# Design review: a minibinder for an ACT domain-containing protein

The target is an ACT domain-containing protein from Bacillota.

Target sequence: MIMKQLSIFVENKQGRLAEITETLAKNSVDIRALSIADTTDYGILRLIVNKPEQALAALKEEAMTVSLTEVIAVAVPDHPGGLAGAVRILSDAGIGIEYMYAFVNPKKDTAFVILRVEDNTKAIDELKKANIQLMRDEDIYTM

Starting binder: SSSADFEFAFIASPENKEEKKKIIEKALKKVEKVTDKEGAKKVFEELQKALKAVGFPNSPLKSKKKLPEKKFIKLANGILKLLLLMASN

Backbone model:
Amino acid sequence: MIMKQLSIFVENKQGRLAEITETLAKNSVDIRALSIADTTDYGILRLIVNKPEQALAALKEEAMTVSLTEVIAVAVPDHPGGLAGAVRILSDAGIGIEYMYAFVNPKKDTAFVILRVEDNTKAIDELKKANIQLMRDEDIYTM
Amino acid sequence: SSSADFEFAFIASPENKEEKKKIIEKALKKVEKVTDKEGAKKVFEELQKALKAVGFPNSPLKSKKKLPEKKFIKLANGILKLLLLMASN
């Protein structure tokens, strides 16, 4: 239910993403989900991987700025109101959402949403009470 | 208060692995020949349409005009290499 995400700061150095790719491949790390956001000041690469602790160690050995971030994942209907419902539940419970990223598959009518929230335990409880489907660790790591 | 200059998200799935790989390889070859930001954006738009057509979850590409052209092209290339690694496993 609580998952570990790699958070990698991508500096203004040429070839940094290629170095990350090579390091992960060398260590037999599989990427299950990827999100990248780049701002004027920095980029953040967010990865869900099958071996988060090994990936963290390998990337740190290459002198990368990387950490593990706790996130949760939900499956919601892919239509108007699906994601909005989950967001409303968290908002009504006073739980801040720091960021989210979603994956939409038009053929399956399901959106998979990864959320960074202020209070994971409270968020899980509130989402379960509302019958929102939570993804388990093994569901992501064994896909 | 500006949003991210470049956003893209993708999740792995086991279905259509070879087709997904071919789509990403085609996009990588195109972006390697691109000389400007609009060309790289077009490659990503074509990539997203192709992945949607085969039912792979992804997010829209978002890009702000402020990101330097050289940085945008290199970021696009790096992302495609990460996607290829993802599809090859």

All structures and outcomes here are computed predictions, not experimental measurements.

## Trial 1

The predicted effect of Ala4→His, Asn58→Val, Ile79→Leu and Asn89→Lys is reduced target engagement relative to the starting design, which stays. Originally, binder Ala4, Ile79 and Asn89 rest against target Ala37, Ile36 and Asp30, respectively. The variant cannot be placed reliably on the target, so contacts cannot identify the cause.

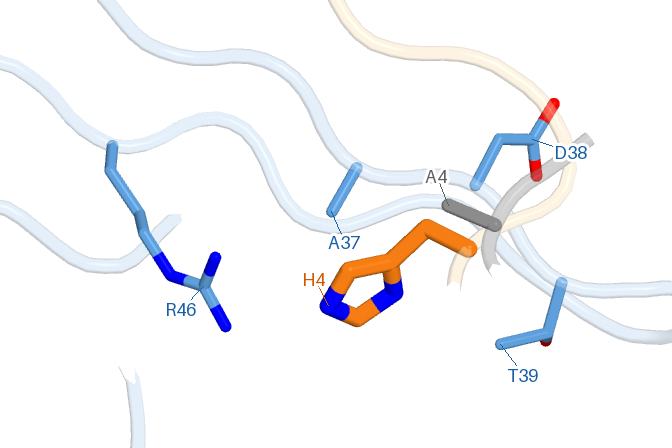
Ala4→His near target Ala37, Asp38 and Thr39, with the old side chain gray, the new one orange and target residues blue. In every panel, a dashed line is a polar contact in that particular model; some don't hold up in repeat predictions, and the text doesn't count them.

## Trial 2

Applied to this binder, Phe6→Val and Leu82→Phe are predicted to be highly detrimental to binding, and are dropped. Binder Phe6 pairs its backbone with target Asp38, while Leu82, in the binder's third helix, meets target Thr21 and Leu45. No dependable complex emerges; crowding by the ring at 82 is one possible reason.

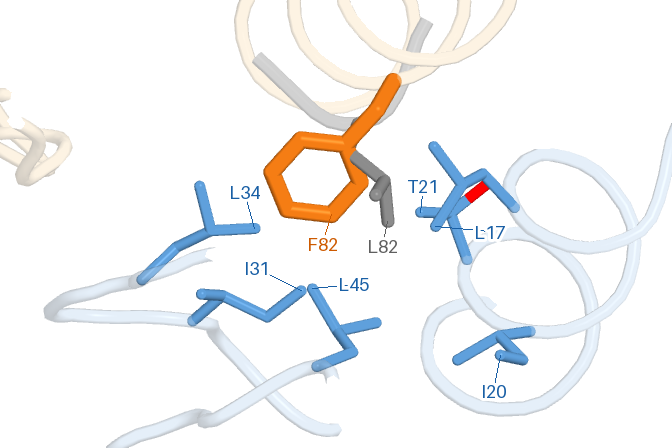
Leu82→Phe among target Leu17, Thr21, Leu34 and Leu45.

## Trial 3

From Ala4→His, Phe56→Trp, Ser59→Ile and Ile79→Val, no real effect on affinity is expected, and the starting design stays. Binder His4 loses the contact with target Ala37, and Val79 only grazes target Leu17 and Ile36. Binder positions 56 and 59 hardly engage the target before or after, which may explain their tolerance.

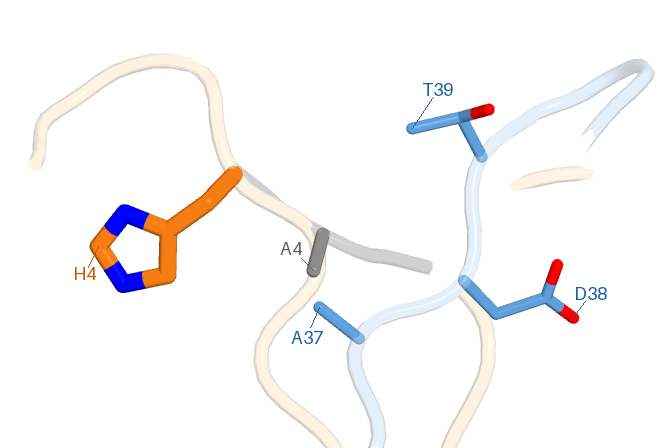
Ala4→His beside target Ala37, Asp38 and Thr39.

## Trial 4

The way I see it, Lys71→Arg with Leu85→Tyr is a predicted gain for binding, and both carry forward. Binder Arg71 keeps the salt bridge to target Asp38 and adds a hydrogen bond to the target's Tyr42 backbone. Binder Tyr85 retains target Thr21, Ala25 and Ile31, reaches Leu24 and hydrogen-bonds to the Val29 backbone. Each adds a polar interaction while preserving the old contacts, so either could be responsible.

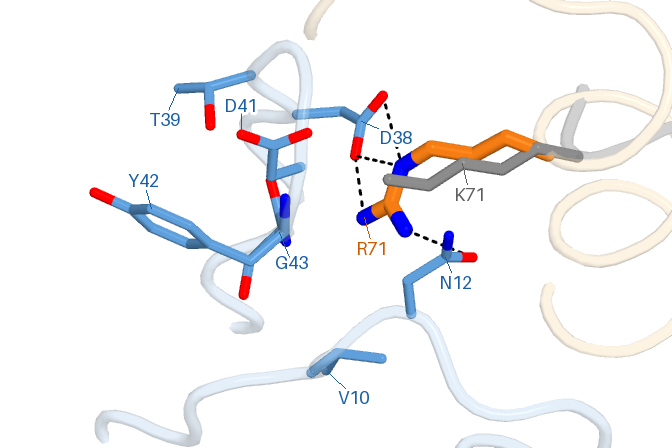
Lys71→Arg near target Asn12, Asp38 and Tyr42.

## Trial 5

With Asp5→Glu and Ile11→Met, the binder is expected to bind more avidly than the best design so far, and both edits stay. On the binder's strand, Glu5 keeps its backbone bond to target Asp38 and trades a hydrogen bond to Thr40 for contact with Thr39. Binder Met11 exchanges target Ala33 for Met143 while retaining Phe103, Phe112 and Ile140. Flexible methionine may fit this hydrophobic patch better than branched isoleucine.

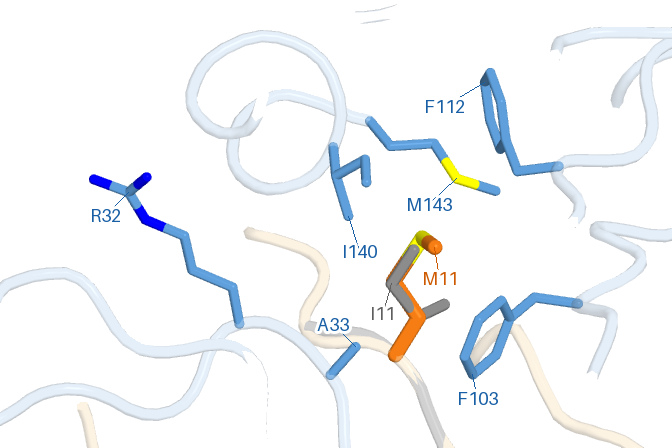
Ile11→Met among target Phe103, Phe112, Ile140 and Met143.

## Trial 6

Under Asn58→Ser and Leu82→Ile, predicted affinity moves downward, and the pair is set aside. Binder Ser58 gains a backbone hydrogen bond with target Val104, while Ile82 shifts from target Thr21 and Ile31 toward Leu17 and Leu34. The binder's Phe6 and Phe10 lose their packing against target Asp38 and Leu34, which may outweigh the new bond.

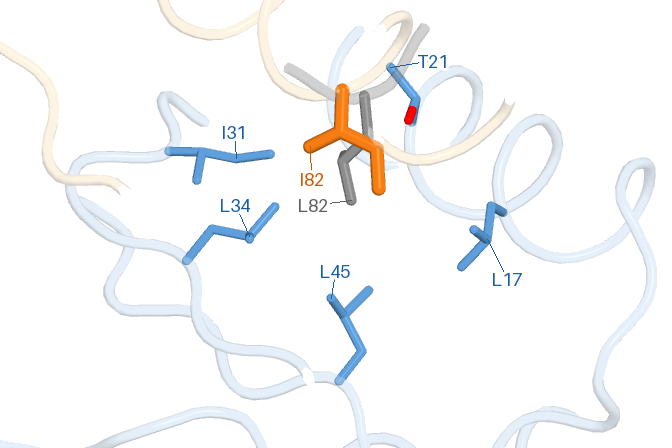
Leu82→Ile among target Leu17, Thr21, Ile31 and Leu34.

## Trial 7

The computed effect of Pro57→Leu and Ile79→Val is weaker engagement than in the best design so far, so neither is kept. Binder loop residue 57 gives up target Met143 for Phe103 and Val104, and binder Val79 still meets target Ile36. Valine was tolerated in trial 3, which casts some suspicion on losing proline's rigidity.

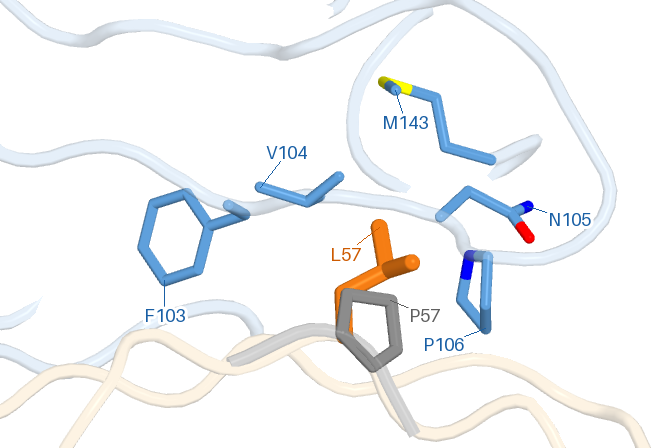
Pro57→Leu beside target Phe103, Val104, Asn105 and Met143.

## Trial 8

Glu7→Met and Lys66→Met are predicted to be very damaging to binding, and are discarded. Beforehand, binder Glu7 lies against target Ala37 and binder Lys66 just brushes target Thr40. Both edits replace a charge with a hydrophobic group, but the variant has no trustworthy placement, and these modest contacts do not explain so large a loss.

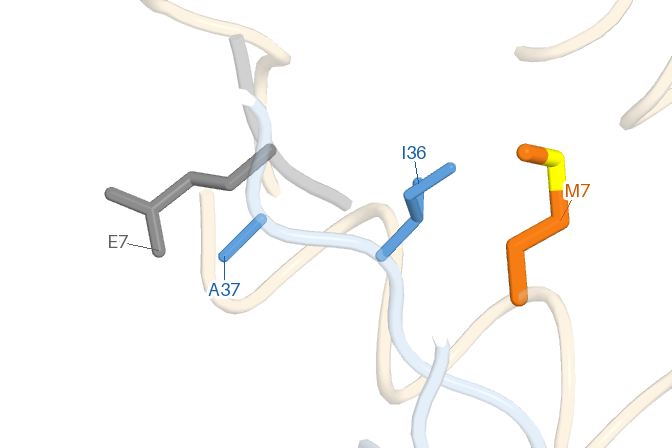
Glu7→Met near target Ile36 and Ala37, with the variant laid onto the earlier design's pose.

## Trial 9

For Ala9→Tyr with Leu82→Phe, the expected effect on affinity is strongly detrimental, and neither stays. Binder Ala9 sits against target Ser35, Tyr101 and Phe103, and binder Leu82 against target Thr21, Ile31 and Leu45. Rings could overfill either site, though the resulting complex is too uncertain to tell. Phe82 now features in two large losses, never alone.

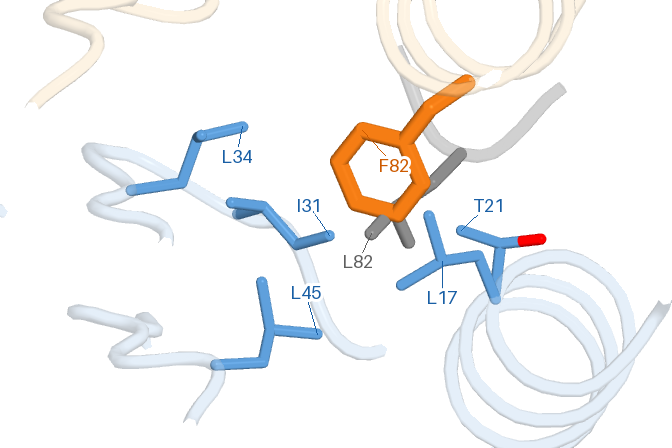
Leu82→Phe near target Thr21, Ile31, Leu34 and Leu45.

## Trial 10

I read Glu5→Asp with Ala53→Ile as a predicted loss for binding, so the best design so far stands. The shorter binder Asp5 keeps its backbone bond to target Asp38 but no longer reaches Thr39. Binder Ile53 finds no lasting contact where alanine skimmed target Lys107. This fits a preference for glutamate at 5 without isolating it.

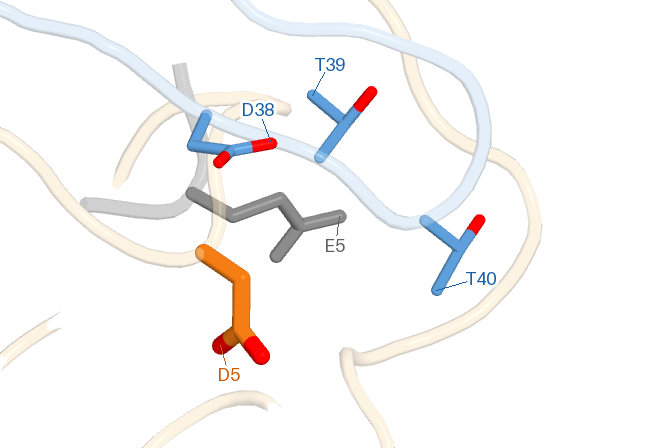
Glu5→Asp beside target Asp38, Thr39 and Thr40.

## Trial 11

The binder with Gly55→Tyr and Asn89→Tyr is expected to bind far less avidly than the best design so far, and is dropped. Binder Gly55 lies at the edge of target Asn105 and Lys107, and binder Asn89 hydrogen-bonds through its backbone to target Tyr141. The variant yields no convincing arrangement; the loop may need glycine's small size or backbone freedom.

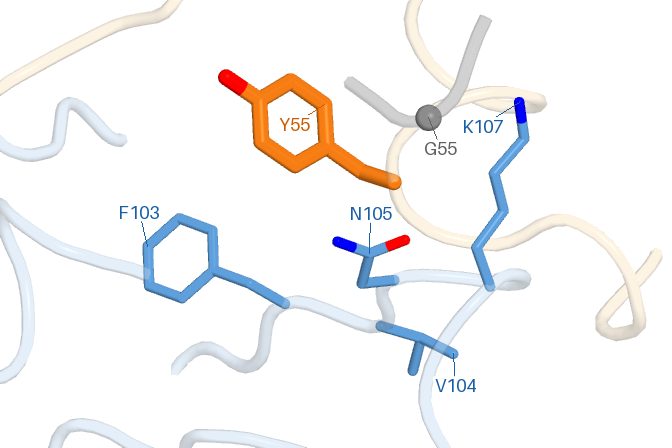
Gly55→Tyr near target Asn105 and Lys107, with the variant laid onto the earlier design's pose.

## Trial 12

Under Ala4→Pro, Pro57→Ser, Leu67→Met and Asn89→Gln, modelled affinity falls, and the set is not kept. Binder Ser57 trades packing against target Asn105 and Met143 for a backbone bond with Val104. Binder Gln89 meets target Asp30 but loses the bond to Tyr141. Either trade may be costly, whereas the binder's Pro4 retains target Ala37 and its Met67 settles against target Asp38.

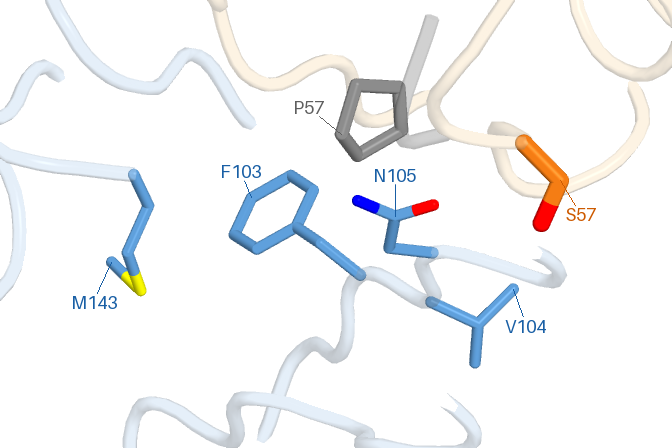
Pro57→Ser beside target Val104, Asn105 and Met143.

## Trial 13

The predicted effect of Ala12→Met, Pro14→Lys, Phe56→Thr and Leu82→Ile is improved engagement, and all four carry forward. Binder Lys14 lies against target Thr142 and Met143 and forms a backbone bond with Met143, which proline only skimmed. Removing proline frees the backbone and supplies an amide hydrogen, plausibly helping here.

Binder Met12 keeps the backbone pairing with target Arg32, and binder Thr56 lightly touches target Val104 and Pro106. Binder Ile82 meets target Leu17 and Leu34, as it did in the losing trial 6, so its own contribution is unclear.

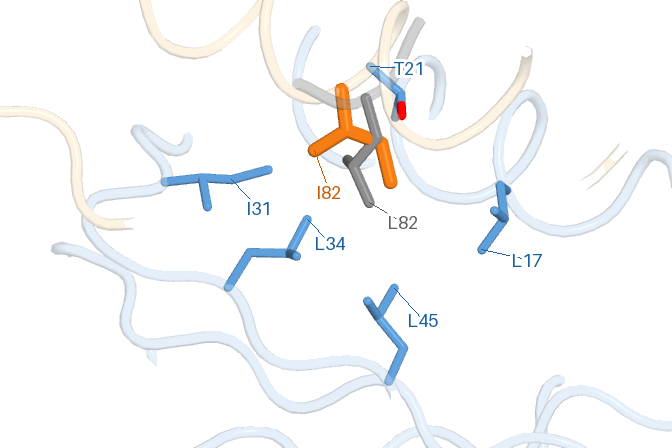
Leu82→Ile near target Leu17, Thr21, Leu34 and Leu45.

## Trial 14

Applied together, Ala4→Pro, Ala9→Ser, Asn58→Ser and Leu83→Met are predicted to benefit binding, and all are adopted. Binder Ser9 stays against target Ser35 and Phe103 and adds a hydrogen bond to Ser35 with little extra bulk, a plausible but unproven source of the gain. Binder Pro4 keeps target Ala37, and binder Met83 just reaches target Leu34. Binder Ser58 preserves a backbone bond to target Val104 that Asn58 already makes by this stage.

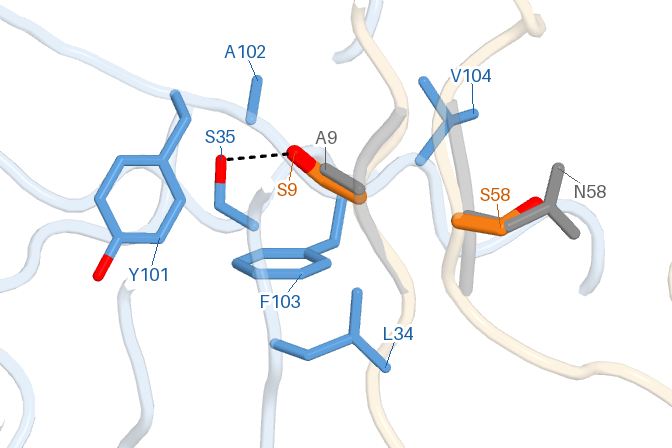
Ala9→Ser and Asn58→Ser near target Ser35, Phe103 and Val104.

## Trial 15

For Gly55→Trp with Leu75→Phe, the computed effect on affinity is severely detrimental, and both are rejected. Binder Trp55 spreads across target Val104, Asn105, Pro106, Phe112 and Met143, while binder residue 75 moves from target Asp38 to Ile36. The binder's Glu5, Ser9 and Lys52 lose target Thr39, Phe103 and Pro106, respectively. The added bulk seems to make new contacts at the expense of the existing fit.

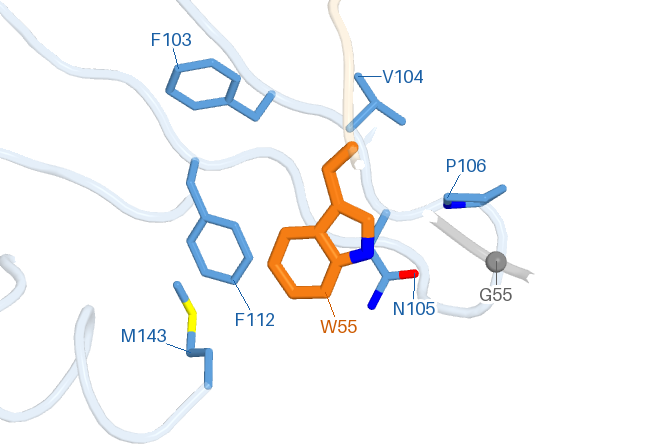
Gly55→Trp near target Asn105, Pro106 and Phe112, with the old binder laid onto the new pose.

## Trial 16

As I see it, Glu5→Leu, Ser9→Phe, Ser13→Asp and Tyr85→Met amount to a predicted loss for binding, and none is kept. Binder Leu5 adds contact with target Thr40, while binder Asp13 loosens from target Met143. The binder's Phe9 and Met85 pack broadly but lack the hydroxyls for hydrogen bonding to target Ser35 and Val29. Extra nonpolar contact apparently does not make up for what is lost.

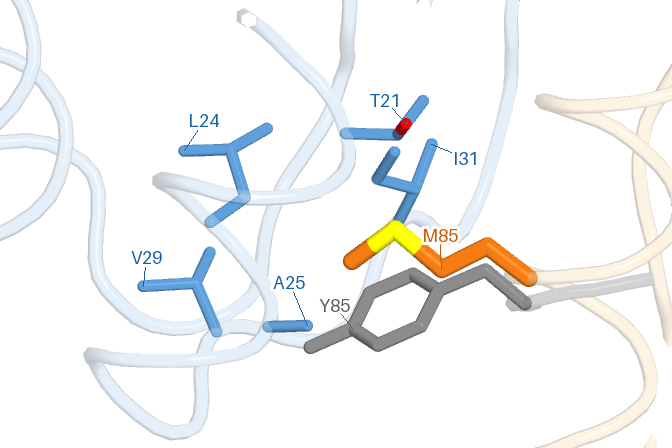
Tyr85→Met among target Thr21, Ala25, Val29 and Ile31.

## The resulting design

The best design overall comes from trial 14. It is predicted to bind far better than the starting binder, with a confidently modelled interface.

Final binder: SSSPEFEFSFMMSKENKEEKKKIIEKALKKVEKVTDKEGAKKVFEELQKALKAVGTPSSPLKSKKKLPEKRFIKLANGILKIMLYMASN

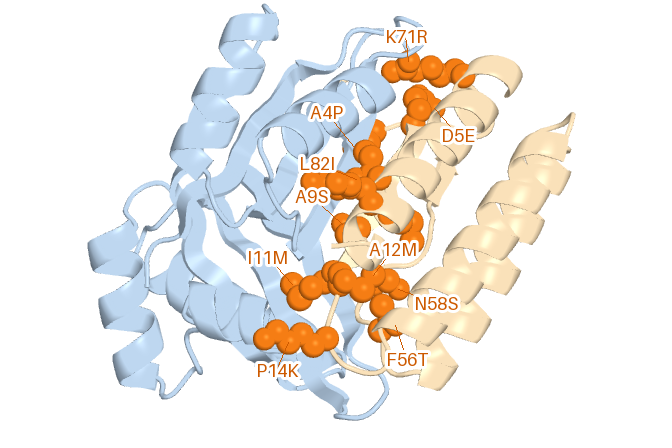
The whole final complex, with the target pale blue, the binder pale orange and side chains that differ from the start as orange spheres.

## What this target wants

The predictions favor a binder strand whose backbone, from residues 5 to 12, pairs with target Asp38, Ile36, Leu34 and Arg32. Along it, they favor glutamate at 5 to reach target Thr39, a small hydroxyl at 9 for target Ser35, and a flexible hydrophobe at 11 for target Phe103, Phe112 and Met143. Binder Lys14 and Ser58 add backbone bonds to target Met143 and Val104.

On the binder's third helix, the favored residues are arginine at 71 for target Asp38, aliphatic side chains at 79 and 82 for target Ile36, Leu17, Leu34 and Leu45, and tyrosine at 85, which both packs and bonds to the target's Val29 backbone. Binder Met86, never varied, covers target Ile31 through Leu34.

The predictions disfavor variants with aromatic rings at binder positions 9, 55, 75 or 82, those replacing binder Pro57, and the joint loss of binder Glu7 and Lys66. Every trial combines edits, so these preferences remain inferences. Overall, they favor preserving the packing and adding well-placed hydrogen bonds over simply adding bulk.